Designing a minibinder against a Streptomyces single-stranded DNA-binding protein

The target is a Streptomyces protein from a family that coats and protects exposed single-stranded DNA. The site addressed here is a surface of strands and neighboring loops, and the binder is a helical protein of 72 residues.

Target sequence: MNDTLVTIVGNVATGVEYRETPAGGMARFRFAVTARRWDRERSAWADGHTSFYTVNAWRQLGANLAASVAVGEPLVVHGRLRVREEPADGRDGPRRTFVDIEAVAAGHDLTRGTAAFRRGGGKRQSEHLVTERRSEGSSPAPEPVPT

Starting binder sequence: MSKKEELKRLFDELIEAFKEKDLKAFKEILKKLGIDDDVRKIMIQLVKHGDDEEVYKDFIDIIKEIMKRLLQ

Structure prediction before any mutation:
Amino acid sequence: MNDTLVTIVGNVATGVEYRETPAGGMARFRFAVTARRWDRERSAWADGHTSFYTVNAWRQLGANLAASVAVGEPLVVHGRLRVREEPADGRDGPRRTFVDIEAVAAGHDLTRGTAAFRRGGGKRQSEHLVTERRSEGSSPAPEPVPT
Amino acid sequence: MSKKEELKRLFDELIEAFKEKDLKAFKEILKKLGIDDDVRKIMIQLVKHGDDEEVYKDFIDIIKEIMKRLLQ
């Protein structure tokens, strides 16, 4: 498999659209990544080019993103890069480049602020059944067998 | 007269400035609305990005989100 994996850091550009599809729930939003460039004439950092990506996220990640983020919020997104060229009108017009990210993981960029974590909501399993029992006999000291 | 009516008018003017590609008016209306800097920069980049239907849809989606927050 020759996927291109990327990590992008930027801001949510549109609200998260969440929809049902035959393959499961999907969230989609636009994401803006602005390059920073040292402006030698002003002796200051300035904004360079802004690139727009479409971020797609499936199932639980999609639902969590739809419930967690709003326009303007700073994120780190890790996912699979897809670059497509298509005619602007679906015909032989000028070609446009579309850049999609199929998200594997995403989170708030804590260099830009704070966030409050909540464990994933809507857990419908049996309550109290964190079945990690304390085993009293686990992990005895290993004894190598001489050969 | 009412704050809500004034905000709605400013949003209508913002949409018109977007359609006209009037960047100067667009920026001034954003300042009057008190839009957060990160959101304001995104909206300015959208108006610069051309006039295809997806850019306009993205802009309208942002407007709806902001209106929800300000009119609560």
């Amino acid at each position: 498999m020759n996927d291109t994996l990327v990590t992008i850091v930027g801001n949510v550009a549109t609200g998260v659209e969440y929809r049902e599809t035959p393959a499961g729930g999907m969230a989609r939003f636009r994401f803006a990544v602005t390059a920073r460039r040292w402006d030698r004439e002003r002796s200051a950092w300035a904004d360079g080019h802004t690139s727009f990506y479409t971020v797609n996220a499936w199932r639980q990640l999609g639902a969590n993103l739809a419930a967690s983020v709003a326009v303007g919020e700073p994120l780190v997104v890790h996912g699979r890069l897809r670059v497509r060229e298509e005619p602007a009108d679906g015909r032989d017009g000028p070609r446009r480049t579309f850049v999609d990210i199929e998200a594997v993981a995403a989170g708030h960029d804590l260099t830009r602020g704070t966030a409050a974590f909540r464990r994933g909501g809507g857990k419908r399993q049996s309550e109290h059944l964190v079945t990690e029992r304390r085993s009293e006999g686990s992990s005895p000291a290993p004894e190598p067998v001489p050969t | 007269m009412s704050k809500k009516e004034e905000l709605k008018r400013l949003f209508d003017e913002l949409i018109e400035a977007f359609k006209e590609k009037d960047l100067k008016a667009f920026k001034e209306i954003l300042k009057k609305l008190g839009i957060d800097d990160d959101v304001r920069k995104i909206m300015i980049q959208l108006v610069k990005h051309g006039d295809d239907e997806e850019v306009y849809k993205d802009f309208i989606d942002i407007i709806k989100e902001i209106m929800k927050r300000l009119l609560q």

The binder approaches with helices 3 and 4 and the loop between them. It faces nonpolar target residues such as A13, F52 and V71, polar ones such as T14 and T50, and the charged R30, D47, R96 and R112. Every structure and outcome below comes from computational prediction, and none was measured. Each variant is compared with the working design, the best one so far, and substitutions always refer to the binder.

What does D61S do in helix 4, where the aspartate only grazes target T14?

Result: The variant outperforms the starting design in silico and becomes the working design. S61 packs against T14, perhaps because a small, neutral side chain settles more easily beside the threonine.

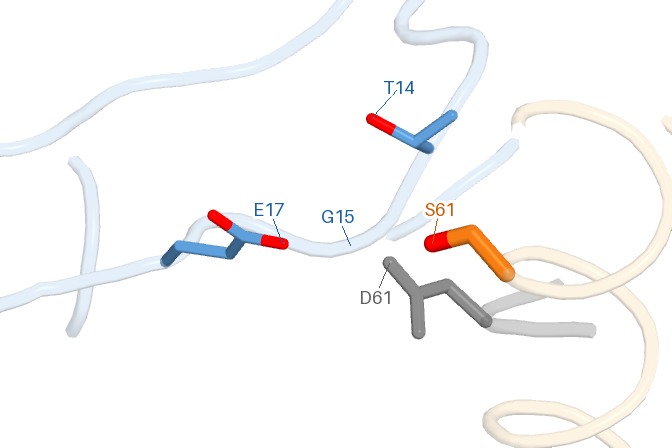
D61S is shown near target T14, G15 and E17, with the old side chain gray, the new one orange and target residues blue. These views use one predicted model apiece and draw its polar contacts as dashes; some don't hold up in repeat predictions, and the text doesn't count them.

What happens when I42F, E53R and E65T are combined? In helix 3, I42 rests on target A13. In helix 4, E53 lies near the like charge of target D89, and E65 leans on target V71.

Result: The predicted effect is strongly negative, and the binder has no reliable placement. Phenylalanine may be too bulky beside A13, but any of the three changes could be responsible.

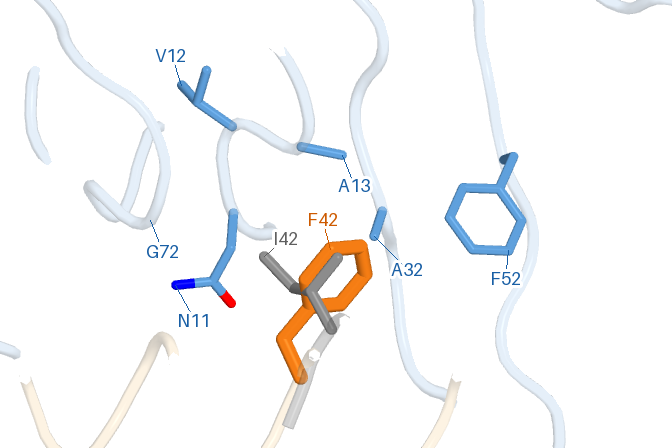
I42F is shown among target N11, V12, A13, A32, F52 and G72.

How does I42V fare together with D52H and D58N? Besides I42 on target A13, this involves two salt bridges: loop residue D52 pairs with target R96, and D58 in helix 4 pairs with target R30 while touching T14.

Result: The variant underperforms badly in silico, with no dependable docking arrangement. Removing both acidic partners of the arginines is a plausible cause, though the shorter valine may also contribute.

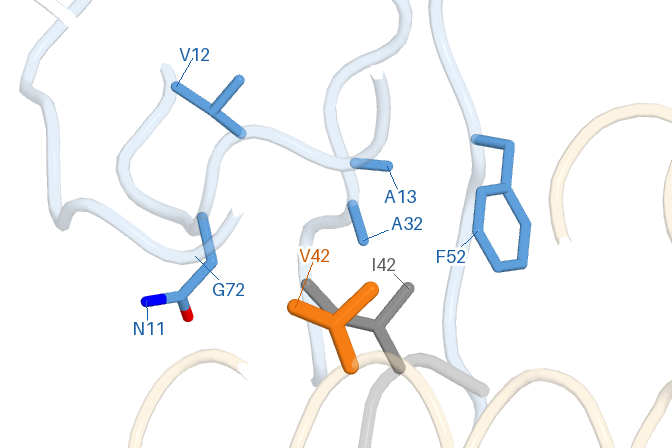
I42V is shown with target A13, A32, F52 and nearby residues.

What about D58Q alone, which puts a neutral amide in place of the aspartate that meets target T14 and R30?

Result: The substitution is predicted to impair binding, and the pose becomes uncertain. Glutamine can form hydrogen bonds, but it is longer and uncharged, which suggests that R30 needs a compact, negative partner.

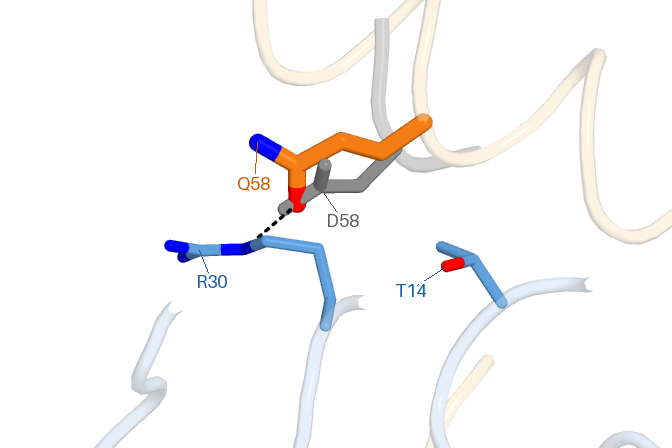
D58Q is shown beside target T14 and R30.

Suppose helix 4 takes two smaller residues, E54S and D58A. E54 packs against target F98 close to the acidic D89, while D58 pairs with target R30. What follows?

Result: The pair is computed to be highly unfavorable and yields no trustworthy pose. Alanine cannot form the salt bridge, and serine may be too short to reach F98. Their shares of the loss cannot be separated.

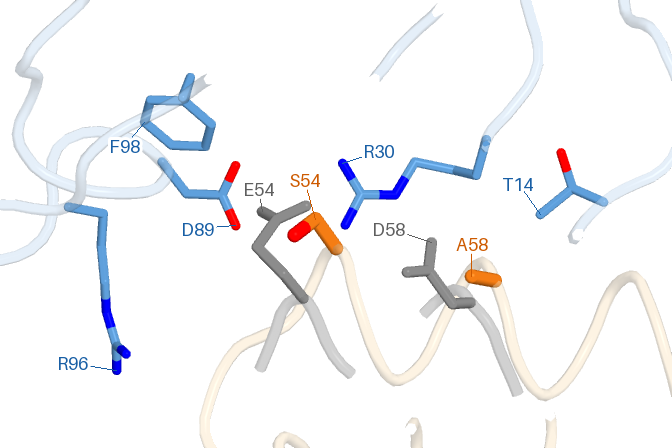
D58A and E54S are shown with target T14, R30, D89, R96 and F98.

What is the effect of I42E, E54D and D58I, at positions that contact target A13, F98 and R30, respectively?

Result: A large negative effect is predicted, with the binder's position unresolved. The variant brings a charge to a nonpolar contact, shortens the residue at F98 and offers R30 a hydrocarbon. Any of these could be costly.

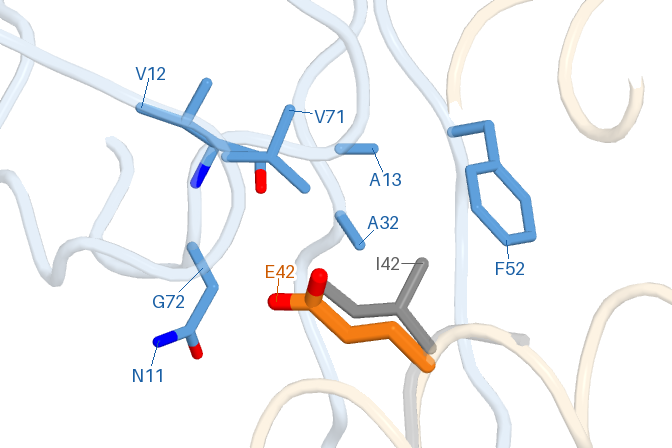
I42E, overlaid on the working design's pose, is shown near target A13, A32, F52 and V71.

How does helix 4 respond to V55N, S61D and M67I? V55 and M67 have no persistent contact with the target, and S61 sits against target T14.

Result: In silico, the variant performs about as well as the working design, which is retained. N55 and I67 make no lasting target contact, D61 packs on T14, and binder H49 loses its contact with target F52. Since aspartate returns without clear cost in this combination, the advantage of serine may depend on context.

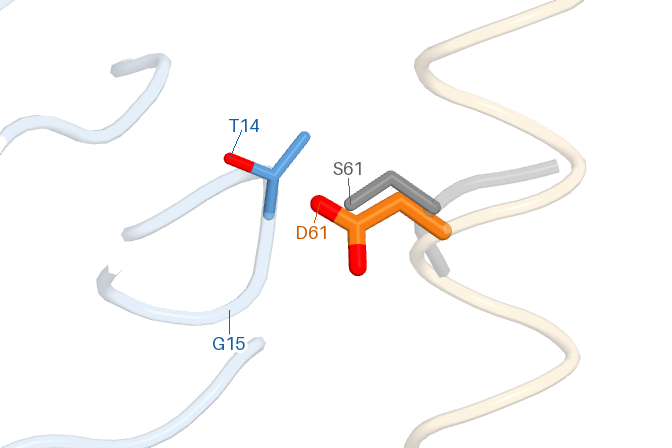
S61D is shown next to target T14 and G15.

What does H49N change in helix 3, where the histidine lies against target F52?

Result: The predicted effect is neutral, and the substitution is not adopted. N49 only brushes F52, so close packing by the histidine ring appears dispensable.

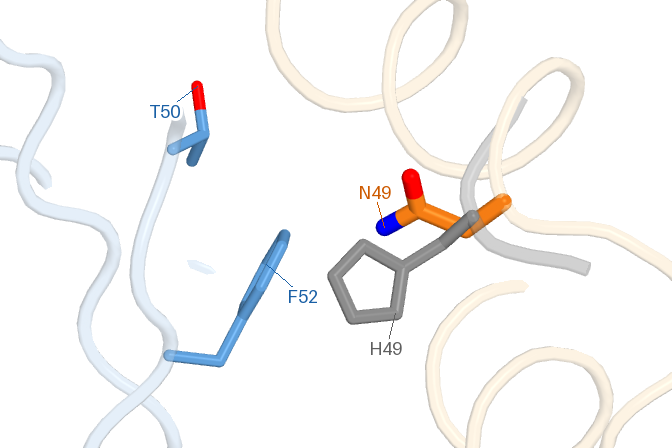
H49N is shown with target T50 and F52.

Consider Q45R, D58L and S61R together. Q45 in helix 3 touches target T50, D58 pairs with target R30, and S61 touches target T14. How does the variant compare?

Result: It is predicted to impair binding severely, and no convincing pose emerges. Leucine cannot balance the charge of R30, and two added arginines may make matters worse near it, although their separate effects are unknown.

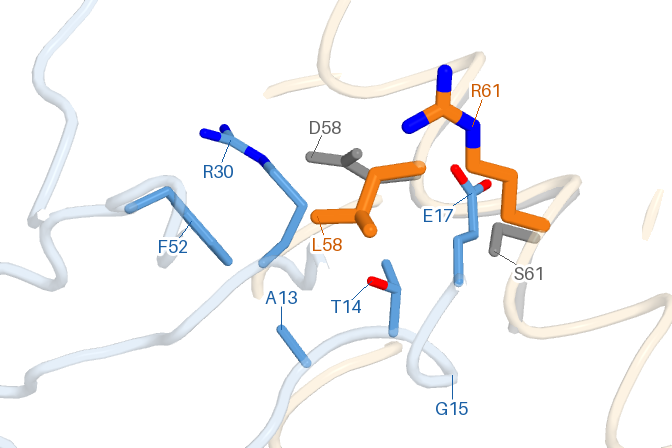
D58L and S61R, overlaid on the working design's pose, are shown near target T14, G15, E17 and R30.

What happens with E54Q, which keeps the length of the side chain lying against target F98 but removes its charge near target D89?

Result: The substitution is computed to be highly favorable and joins the working design. Q54 still packs on F98, and neither it nor binder E53 now has a close like-charge encounter with D89. Farther along helix 4, S61 gains a hydrogen bond to the backbone of target G15, and E65 packs against that glycine. Relieving repulsion probably lets the helix seat more closely.

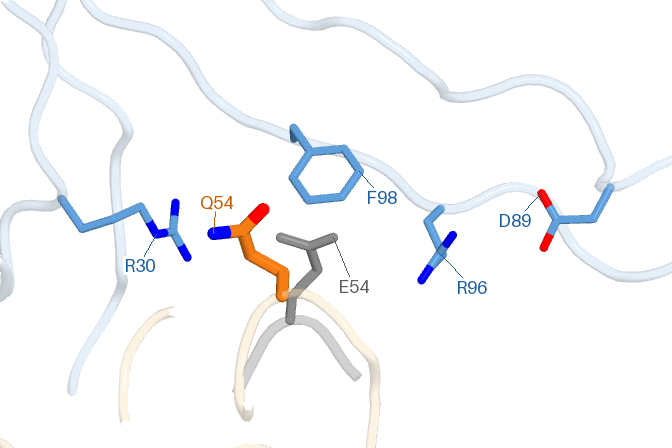
E54Q is shown among target R30, D89, R96 and F98.

With Q54 in place, what do D58Q and R69L do? D58 still pairs with target R30, and R69 in helix 4 donates a hydrogen bond to the backbone of target V71.

Result: The variant falls far short of the working design in silico and cannot be placed with confidence. D58Q was already unfavorable alone, and leucine's inability to make the side-chain hydrogen bond may add to the loss.

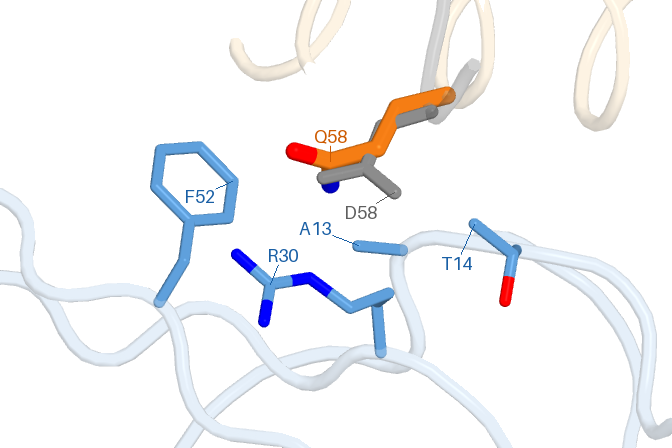
D58Q is shown with target A13, T14, R30 and F52.

How does I42M fare, exchanging the branched side chain on target A13 for a longer, flexible one?

Result: The predicted effect is strongly negative. M42 reaches target V12 and A32 as well as A13, but binder S61 and E65 both lose their contacts with target G15. Methionine may shift the binder enough to unseat helix 4, so extra contacts at one position need not help the whole interface.

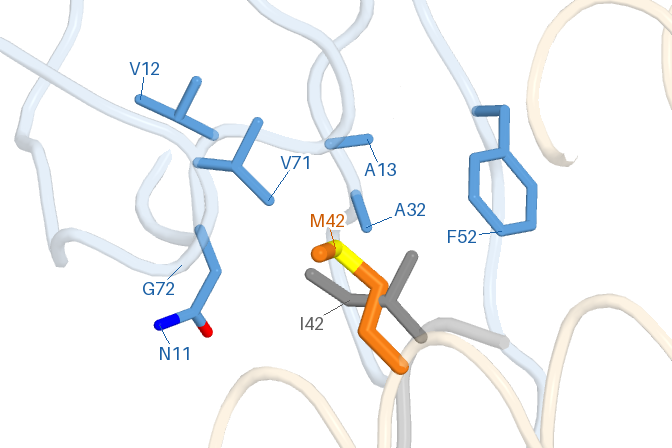
I42M is shown with target V12, A13, A32 and surrounding residues.

What follows from Q54A and R69S, which shorten the side chains that meet target F98 and the backbone of target V71?

Result: Together they are computed to be very unfavorable. Neither new residue holds a contact with the target, and S61 loses its hydrogen bond to target G15. Helix 4 seems to need reach toward its ends, though the variant does not show which end matters more.

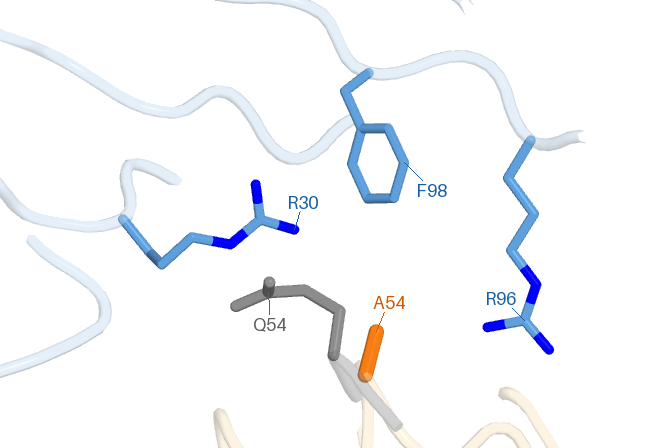
Q54A is shown near target R30, R96 and F98.

What if helix 3 takes Q45A along with H49N? Q45 now touches target T50 and F52, and binder H49 lies against F52.

Result: The pair is predicted to improve binding, and both substitutions are carried forward. A45 keeps the contacts with T50 and F52, N49 lightly touches both, and I42 gains a contact with F52, although binder E53 again lies near target D89. Smaller side chains may let the helix approach the strand more closely. H49N was neutral in an earlier design, which points toward Q45A, but alanine is never tested alone.

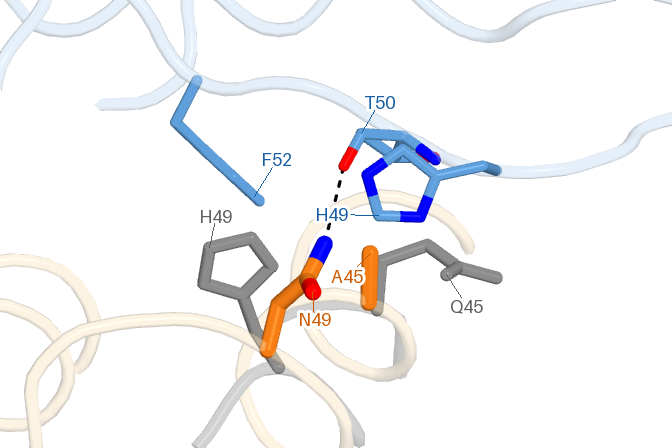
Binder substitutions Q45A and H49N are shown with the target's own H49, T50 and F52.

How do D38M, V47L and I62T act together? In helix 3, D38 packs on and hydrogen-bonds to target N11 and forms a salt bridge with target R112, while V47 has no stable target contact. In helix 4, I62 rests on target A13 and T14.

Result: The variant outperforms the working design in silico and replaces it. M38 gives up the polar interactions and packs against target N11 and G72, T62 hydrogen-bonds to the backbone of A13, and L47 still makes no lasting target contact. Binder N49 now packs on target F52, while I42 loses that contact. The new packing and hydrogen bond may outweigh the lost salt bridge, but no single substitution can be credited.

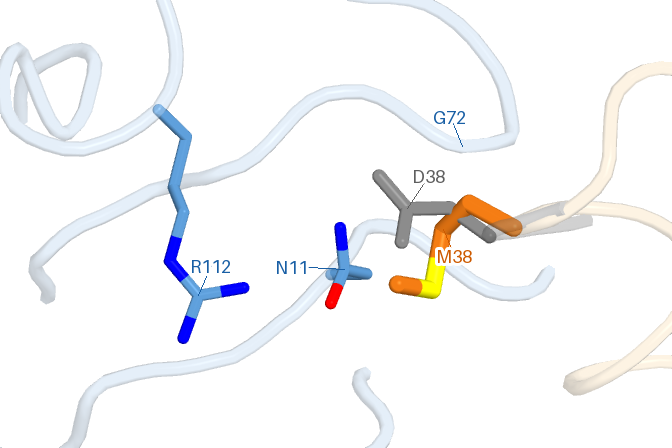
D38M is shown with target N11, G72 and R112.

What does E65N do to the helix 4 position that spans target G15 and V71?

Result: The substitution is computed to be unfavorable and is set aside. N65 keeps V71 but loses G15, while binder T62 gains a contact with V71. Asparagine is probably too short to touch both target residues.

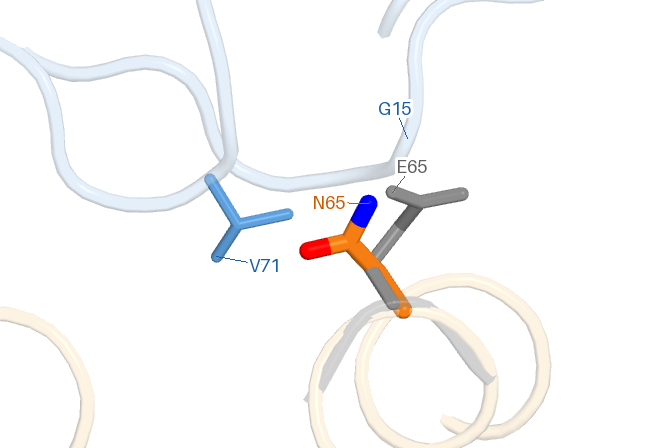
E65N is shown beside target G15 and V71.

The best design overall carries D38M, Q45A, V47L, H49N, E54Q, D61S and I62T. It far outperforms the starting design in silico, and its interface is predicted with confidence.

Final binder sequence: MSKKEELKRLFDELIEAFKEKDLKAFKEILKKLGIDDMVRKIMIALLKNGDDEQVYKDFISTIKEIMKRLLQ

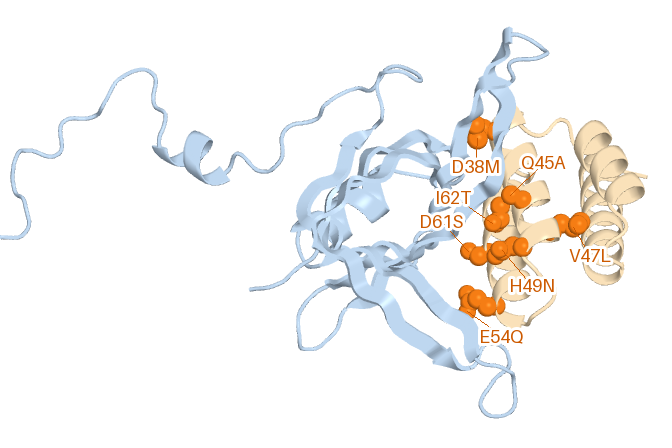
The final complex is shown with the target pale blue, the binder pale orange and side chains that differ from the start as orange spheres.

For this target, the predictions favor an aspartate at binder position 58 facing target R30, since every variant that replaces it loses a reliable pose. At 54 they favor glutamine, long enough to reach target F98 and neutral beside D89. At 42 they favor isoleucine on target A13, where even methionine is costly. The salt bridges from binder D52 to target R96 and from K41 to target D47 persist in the best design, though neither is tested in isolation.

Along helix 4, the modelled interface uses small hydroxyl side chains at 61 and 62 to bond with the backbone of target G15 and A13, a long residue at 65 to span G15 and V71, and arginine at 69 to reach the V71 backbone. Along helix 3, it uses compact residues at 45 and 49 beside L46 over target F52, with M38 against target N11 and G72 and V39 against V71. Support for positions 38, 45, 62 and 69 comes only from combined substitutions. The predictions argue against removing the charge at 58, placing an acid at 54, reshaping 42, or shortening the side chains that hold helix 4 against the target.